# Editing a minibinder against a cyanobacterial nucleotidyltransferase domain

Let's begin with the surface the binder covered: the face of a helix and the strand edge beside it, where hydrophobic side chains lay among charged ones. It belongs to a polymerase beta nucleotidyltransferase domain-containing protein from Cyanophyceae.

The target sequence: MLTARKNRAEFLLQMKKLQQQGWQAARQAAATLKEEFGANRVVLFGSMLDHQHMTWHSDIDLAVWGIETNHYLRAGAVAERGHHFSIDLIDAESSPPHIQAAIQQGIEL

The starting minibinder, 78 residues long: MSERRTPEEVRALARARGIPVRERRGAAAERTRAQLEVLQRRGVVIEREAPLPDGWRVIWVRSPAGDRVAFLLLPPPQ

Predicted structure:
């Protein structure tokens, strides 16, 4: 009981720290996507919004507008440079409805 | 069962070839597969797709501009 409660509290503290790092990486990635790849809008969504929904393997989920298909794979790869997070780069306009709903709950970067 | 590369061997192979690896787990893996279908209609080519041990899959893709990525996916368990 006591060890499990201590482990949960410790885990949540670590997820808060991870979330702070993830938001920093997300803002850097959004800047790169806008400056280098023509993105006109970037939204952070998914588990990074709430540290209680995160794990050690949580991705940064970014929805983007304005990136051409020819550059999409490169944009995703470049956005992952310089940090330890995986970035799930989603074309917002072609997303299915349940993803569009999640994007609407997100934070514009 | 035929022998397959492990995810670590895929990472090593991609690194040797200068191909970025993008790893996705759970719902993100499912979203990535759906997104690749959209991108495929827009000219992205799946060059190879293979199962890996422990439920992993690798998808090697190339854009019309020639950029390559290896997607290393672990969908959620059934």
């Amino acid at each position: 009981m006591l060890t499990a409660r201590k482990n949960r509290a410790e885990f949540l503290l670590q997820m808060k720290k991870l979330q702070q790092q993830g938001w920093q990486a997300a803002r850097q990635a959004a800047a790169t996507l806008k400056e280098e790849f023509g993105a006109n809008r970037v939204v952070l969504f998914g588990s990074m919004l709430d540290h209680q929904h995160m794990t050690w393997h949580s991705d940064i989920d970014l929805a983007v507008w304005g990136i051409e298909t020819n550059h999409y794979l490169r944009a995703g790869a470049v956005a992952e440079r310089g940090h330890h997070f995986s970035i799930d780069l989603i074309d917002a306009e072609s997303s299915p409805p349940h993803i569009q709903a999640a994007i609407q709950q997100g934070i514009e970067l | 069962m035929s022998e397959r590369r492990t995810p670590e061997e895929v990472r090593a192979l991609a690194r040797a070839r200068g191909i970025p690896v993008r790893e996705r787990r759970g719902a993100a893996a499912e979203r990535t597969r759906a997104q690749l279908e959209v991108l495929q209609r827009r000219g992205v080519v799946i060059e190879r797709e293979a199962p890996l041990p422990d439920g992993w899959r690798v998808i090697w893709v190339r854009s019309p501009a020639g950029d390559r990525v290896a997607f290393l996916l672990l969908p959620p368990p059934q």

Every structure here, and every judgment that binding rose, fell or held, was computed rather than measured.

At the start, the binder's Val44, Val61, Ser63, Val69 and Phe71 gathered around target Leu73, while its Arg22, Arg24, Arg31 and Arg42 paired with target carboxylates. Each variant was made by editing the running best binder.

## Arg22Ala + Val38Arg

The model said that Arg22Ala + Val38Arg weakened the interface. Arg22, on the binder's first strand, had lain against target Gly76, formed a salt bridge with Glu80 and hydrogen-bonded to the Ile87 backbone. Val38, on the second helix, had only grazed target Ser94. No reliable pose emerged. Losing arginine's bonds was a plausible cause, though the edits were not separated.

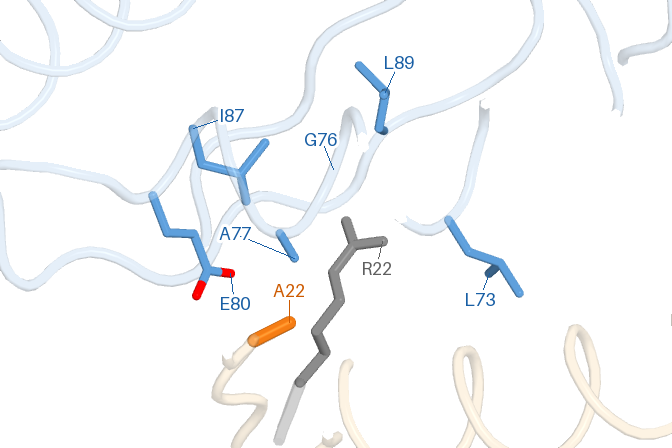
Arg22Ala, with the old side chain gray, the new one orange, and target residues including Gly76, Glu80 and Ile87 blue. Only one of the repeated predictions is pictured each time, with dashes for its possible hydrogen bonds; the text follows the consensus of the predictions, so the two can differ.

## Arg22Val

With Arg22Val alone, predicted binding went down. The binder could not be placed with confidence. Valine suits a strand, but it has neither the charge to pair with target Glu80 nor a side-chain donor for the Ile87 backbone, which probably explained the loss.

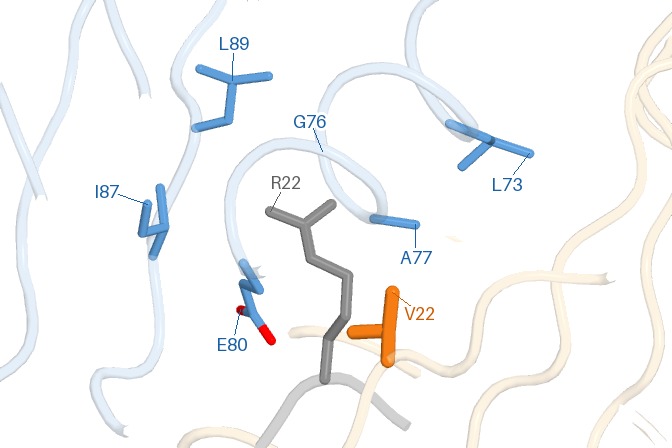
Arg22Val beside target Gly76, Glu80 and Ile87.

## Ile59Ala

After Ile59Ala, expected affinity was about level with the running best. Neither side chain at this third-strand position kept contact with the target, so trimming it apparently cost the interface little. The edit was not kept.

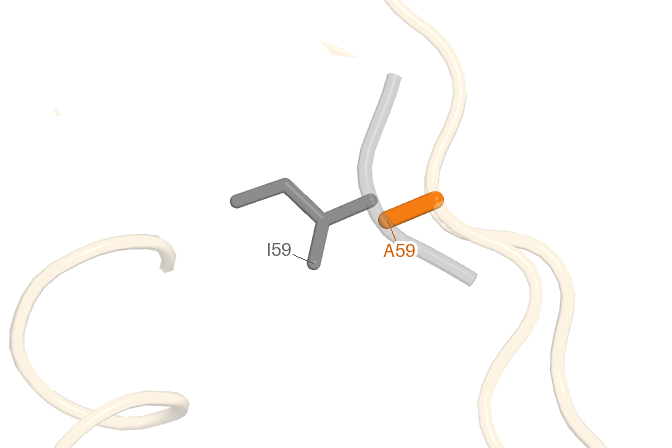
Ile59Ala, with no target residue near enough to draw.

## Val61Gln

Val61Gln, according to the model, weakened the interface. Val61, also on the third strand, had rested against target Leu73, and the variant had no dependable pose. A longer, polar side chain may have been hard to accommodate against that leucine.

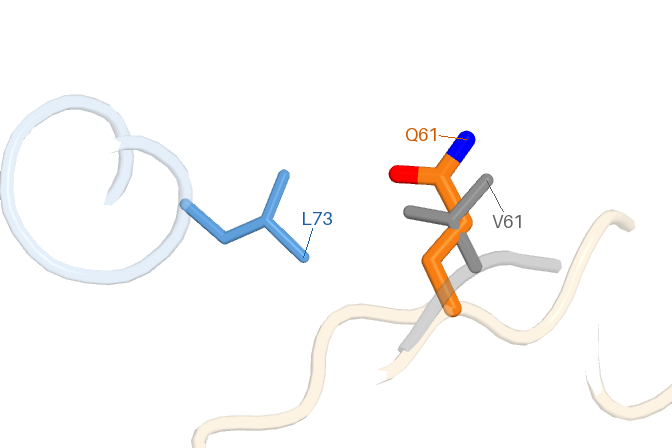
Val61Gln beside target Leu73.

## Pro64Leu + Asp67Glu

When Pro64Leu + Asp67Glu was made, computed binding fell. The binder's loop residue Pro64 had touched target Asn70, and Asp67, on the fourth strand, had touched target Arg74. The new arrangement was uncertain; either a more flexible loop or a longer acid could have disturbed the fit.

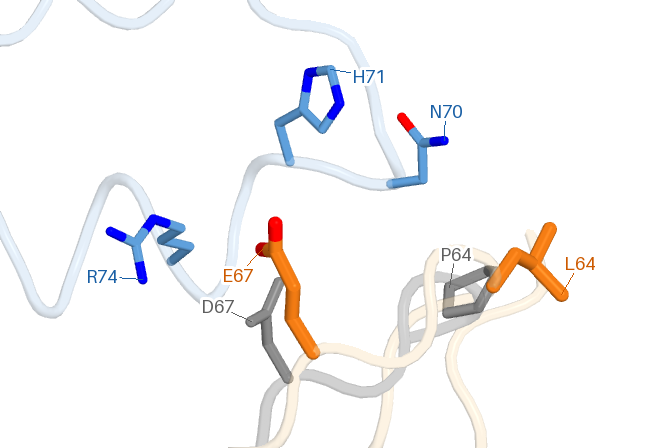
Pro64Leu + Asp67Glu near target Asn70, His71 and Arg74.

## Arg25Met

After Arg25Met, predicted affinity roughly matched the running best. Neither arginine nor methionine at this first-strand position engaged the target steadily, so the charge seemed dispensable in this design. Arg25 stayed.

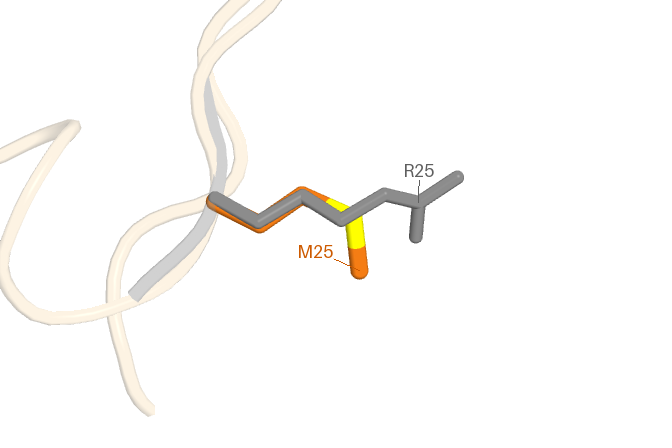
Arg25Met, with the old binder laid onto the new pose and no target residue close enough to draw.

## Arg22Ala + Arg25Leu

The model found that Arg22Ala + Arg25Leu weakened the interface, and it offered no trustworthy pose. Binder Arg25 had held no steady contact, so suspicion fell mainly on the loss of Arg22's bonds to target Glu80 and Ile87.

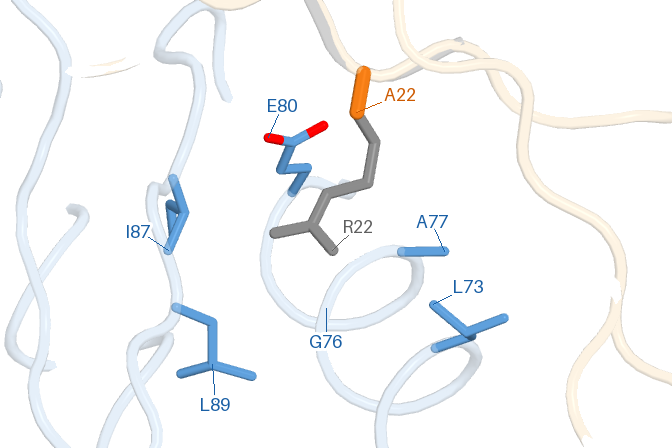
Arg22Ala near target Gly76, Glu80 and Ile87, with the variant laid onto the earlier design's pose.

## Val61Ala

With Val61Ala, predicted binding went up sharply, and this became the running best. Where valine had pressed on target Leu73, alanine only brushed it. Elsewhere, binder Arg31 gained contact with target Ile90, while binder Gln35 lost its hydrogen bond to the target's Leu89 backbone.

Now, recall that glutamine here had fared worse than valine. Together, the results suggested a cramped spot, where a small side chain let the binder settle around Leu73. The contacts alone did not explain the size of the gain.

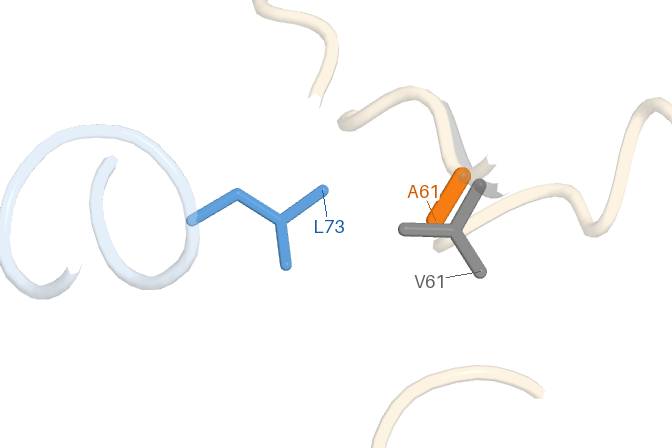
Val61Ala beside target Leu73.

## Val44Trp + Ser63Thr

After Val44Trp + Ser63Thr, the binder showed a large predicted loss in affinity relative to the running best. Its Val44, in a loop, and Ser63, on the third strand, had both touched target Leu73. Both edits added bulk, so crowding was a reasonable guess, although there was no reliable structure to check.

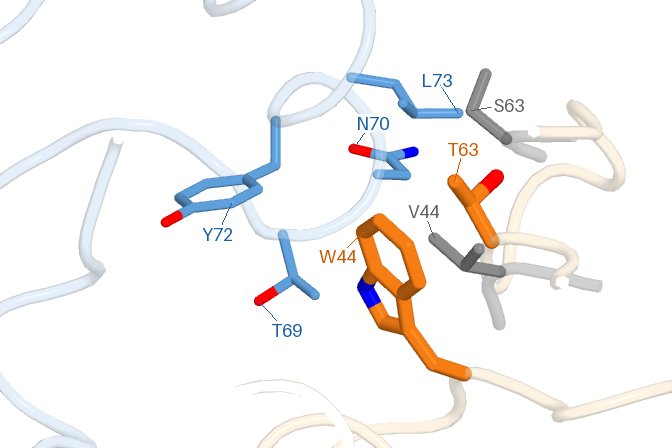
Val44Trp + Ser63Thr near target Thr69, Asn70, Tyr72 and Leu73.

## Arg22Lys + Arg31Ala

The model said that Arg22Lys + Arg31Ala greatly weakened the interface. Lysine kept the salt bridge to target Glu80 and hydrogen-bonded to the Gly76 and Ile87 backbones. Ala31, on the binder's second helix, lost arginine's salt bridges to target Asp61 and Asp88 and its packing against Ile90 and Ile99.

Among other shifts, binder Arg24 picked up target Asp88, and binder Val44 left target Leu73. Since lysine preserved so much, Arg31Ala looked the likelier cause, but it was never tested alone.

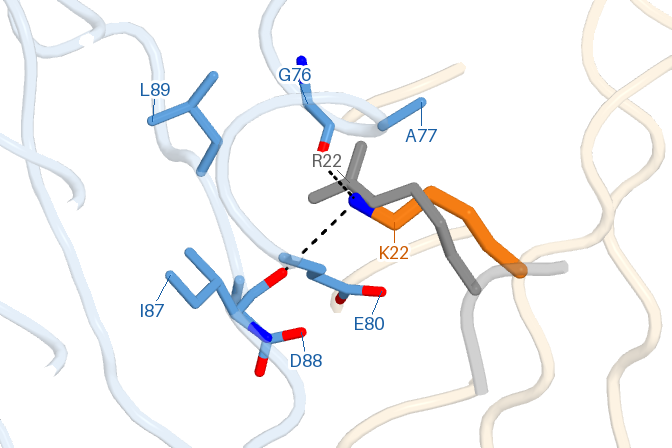
Arg22Lys beside target Gly76, Glu80 and Ile87.

## Arg22Glu + Leu39His

When Arg22Glu + Leu39His was made, computed binding went down. Binder Glu22 hydrogen-bonded to the target's Ala77 backbone, but put a negative charge near Glu80. On the second helix, His39 kept leucine's contact with target Tyr72 and added packing and a hydrogen bond with Thr69. Trading a salt bridge for repulsion plausibly outweighed those additions.

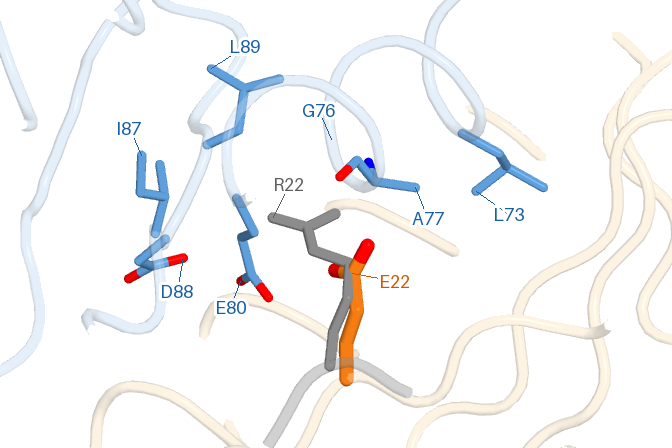
Arg22Glu beside target Ala77, Glu80 and Ile87.

## Val21Asn + Leu39Asp

After Val21Asn + Leu39Asp, expected affinity dropped far below the running best, with no convincing pose. Binder Val21 had merely skimmed target Glu80, whereas Leu39 had leaned on target Tyr72. Aspartate is a poor partner for an aromatic face, and asparagine favors strands less than valine does, so either edit could have contributed.

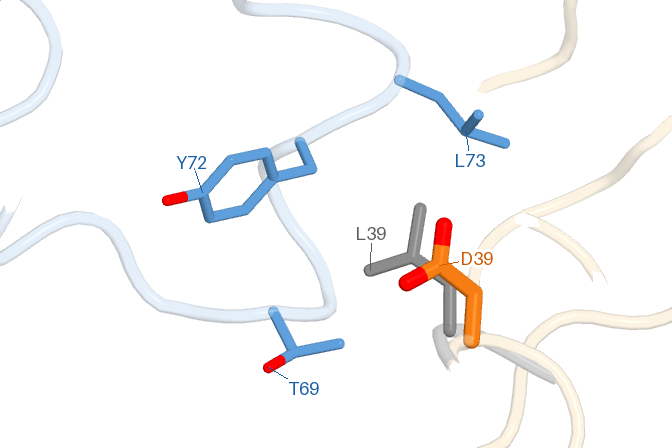
Leu39Asp near target Thr69, Tyr72 and Leu73.

## Arg25His + Gln35His

In the model, Arg25His + Gln35His weakened the interface. In the running best, Arg25 reached target His57, and histidine lost that contact. On the second helix, His35 replaced glutamine's glancing contacts with packing against target Tyr72 and Ile90 and a hydrogen bond to the Leu89 backbone.

Notice, though, that binder Arg31 lost its own contact with Ile90. One residue's closer fit may have come at its neighbor's expense.

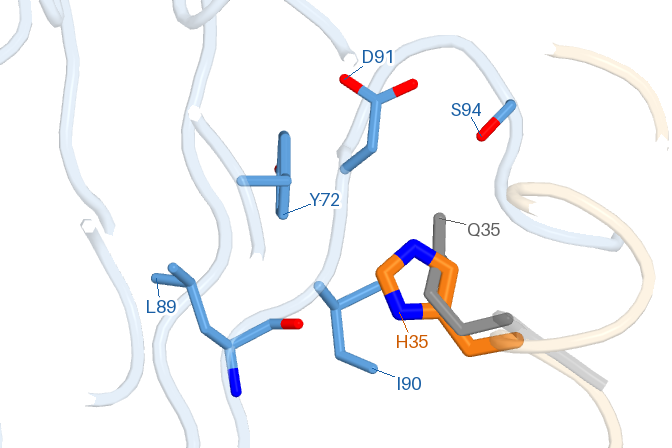
Gln35His near target Tyr72, Leu89 and Ile90.

## Arg24Phe + Arg62Glu

With Arg24Phe + Arg62Glu, predicted binding went up, and both edits joined Val61Ala in the running best. Arg24, on the first strand, had formed a salt bridge with target Glu80 and had both touched and hydrogen-bonded to Ile87. Phenylalanine gave up the polar bonds and lay across target Ser86, Ile87 and Asp88. Position 62, on the third strand, only grazed target Leu73 before and after.

A flat ring covering the strand edge may have helped while binder Arg22 still served Glu80. But the pair also made the binder less positive, and neither edit could be credited alone.

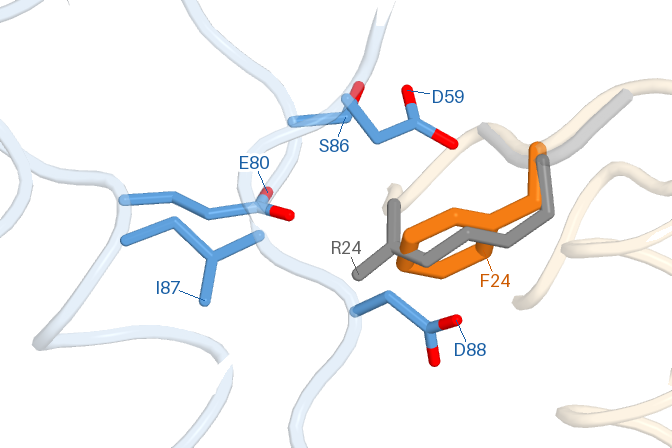
Arg24Phe near target Glu80, Ser86, Ile87 and Asp88.

## Pro64Asn + Asp67Asn

After Pro64Asn + Asp67Asn, the binder showed a large loss in computed affinity. The original residues had met target Asn70 and Arg74, and the variant's placement was unresolved. Losing proline's rigidity, or the negative charge near Arg74, might have been responsible.

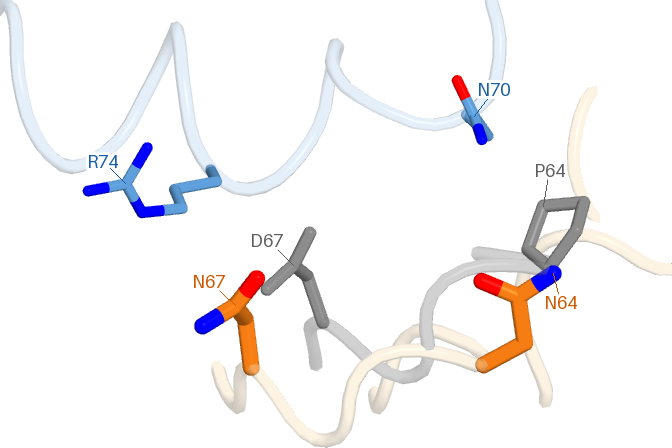
Pro64Asn + Asp67Asn beside target Asn70 and Arg74.

## Arg22Glu

The model said that Arg22Glu, by itself, greatly weakened the interface. No pose could be trusted, but glutamate could not donate arginine's hydrogen bond to target Ile87, and it presumably repelled Glu80. With binder Arg24 already replaced, Glu80 had also lost its other positive partner.

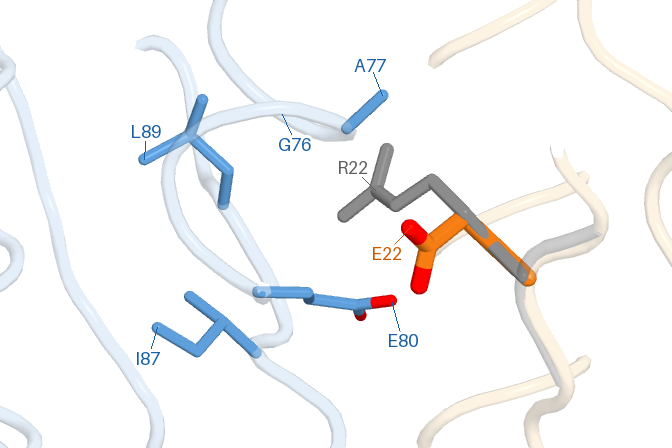
Arg22Glu near target Gly76, Glu80 and Ile87, with the variant laid onto the earlier design's pose.

## The overall best: Arg24Phe + Val61Ala + Arg62Glu

The best design carried these three edits and was predicted to bind far better than the start, with a confidently modelled interface.

Its sequence: MSERRTPEEVRALARARGIPVREFRGAAAERTRAQLEVLQRRGVVIEREAPLPDGWRVIWAESPAGDRVAFLLLPPPQ

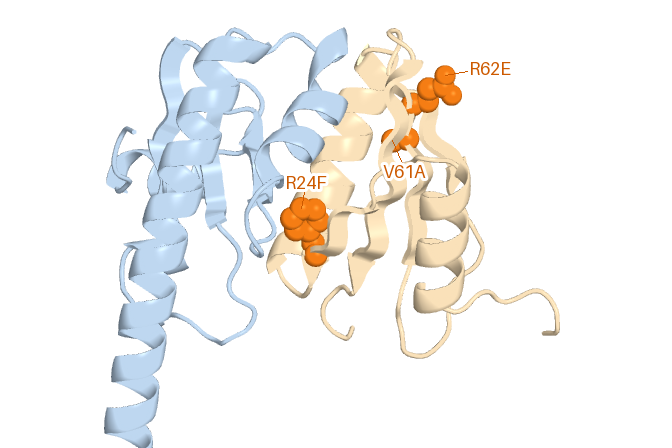
The whole final complex, with the target pale blue, the binder pale orange and side chains that differ from the start as orange spheres.

So what did this target want from a binder? The clearest predictions favored arginine at binder position 22, reaching target Glu80 and the Ile87 backbone, and a small alanine at 61, facing target Leu73.

Paired edits gave less direct support for Arg31 at the target's Asp61 and Asp88, a hydrophobic Leu39 against target Tyr72, and an aromatic Phe24 along the strand edge, accompanied by Glu62. They also favored keeping the binder's polar Gln35 near target Leu89, and its Pro64 and Asp67 beside target Asn70 and Arg74.

The predictions argued against removing or reversing the charge at binder position 22 and against adding bulk around target Leu73, with a more tentative warning against an acid facing Tyr72.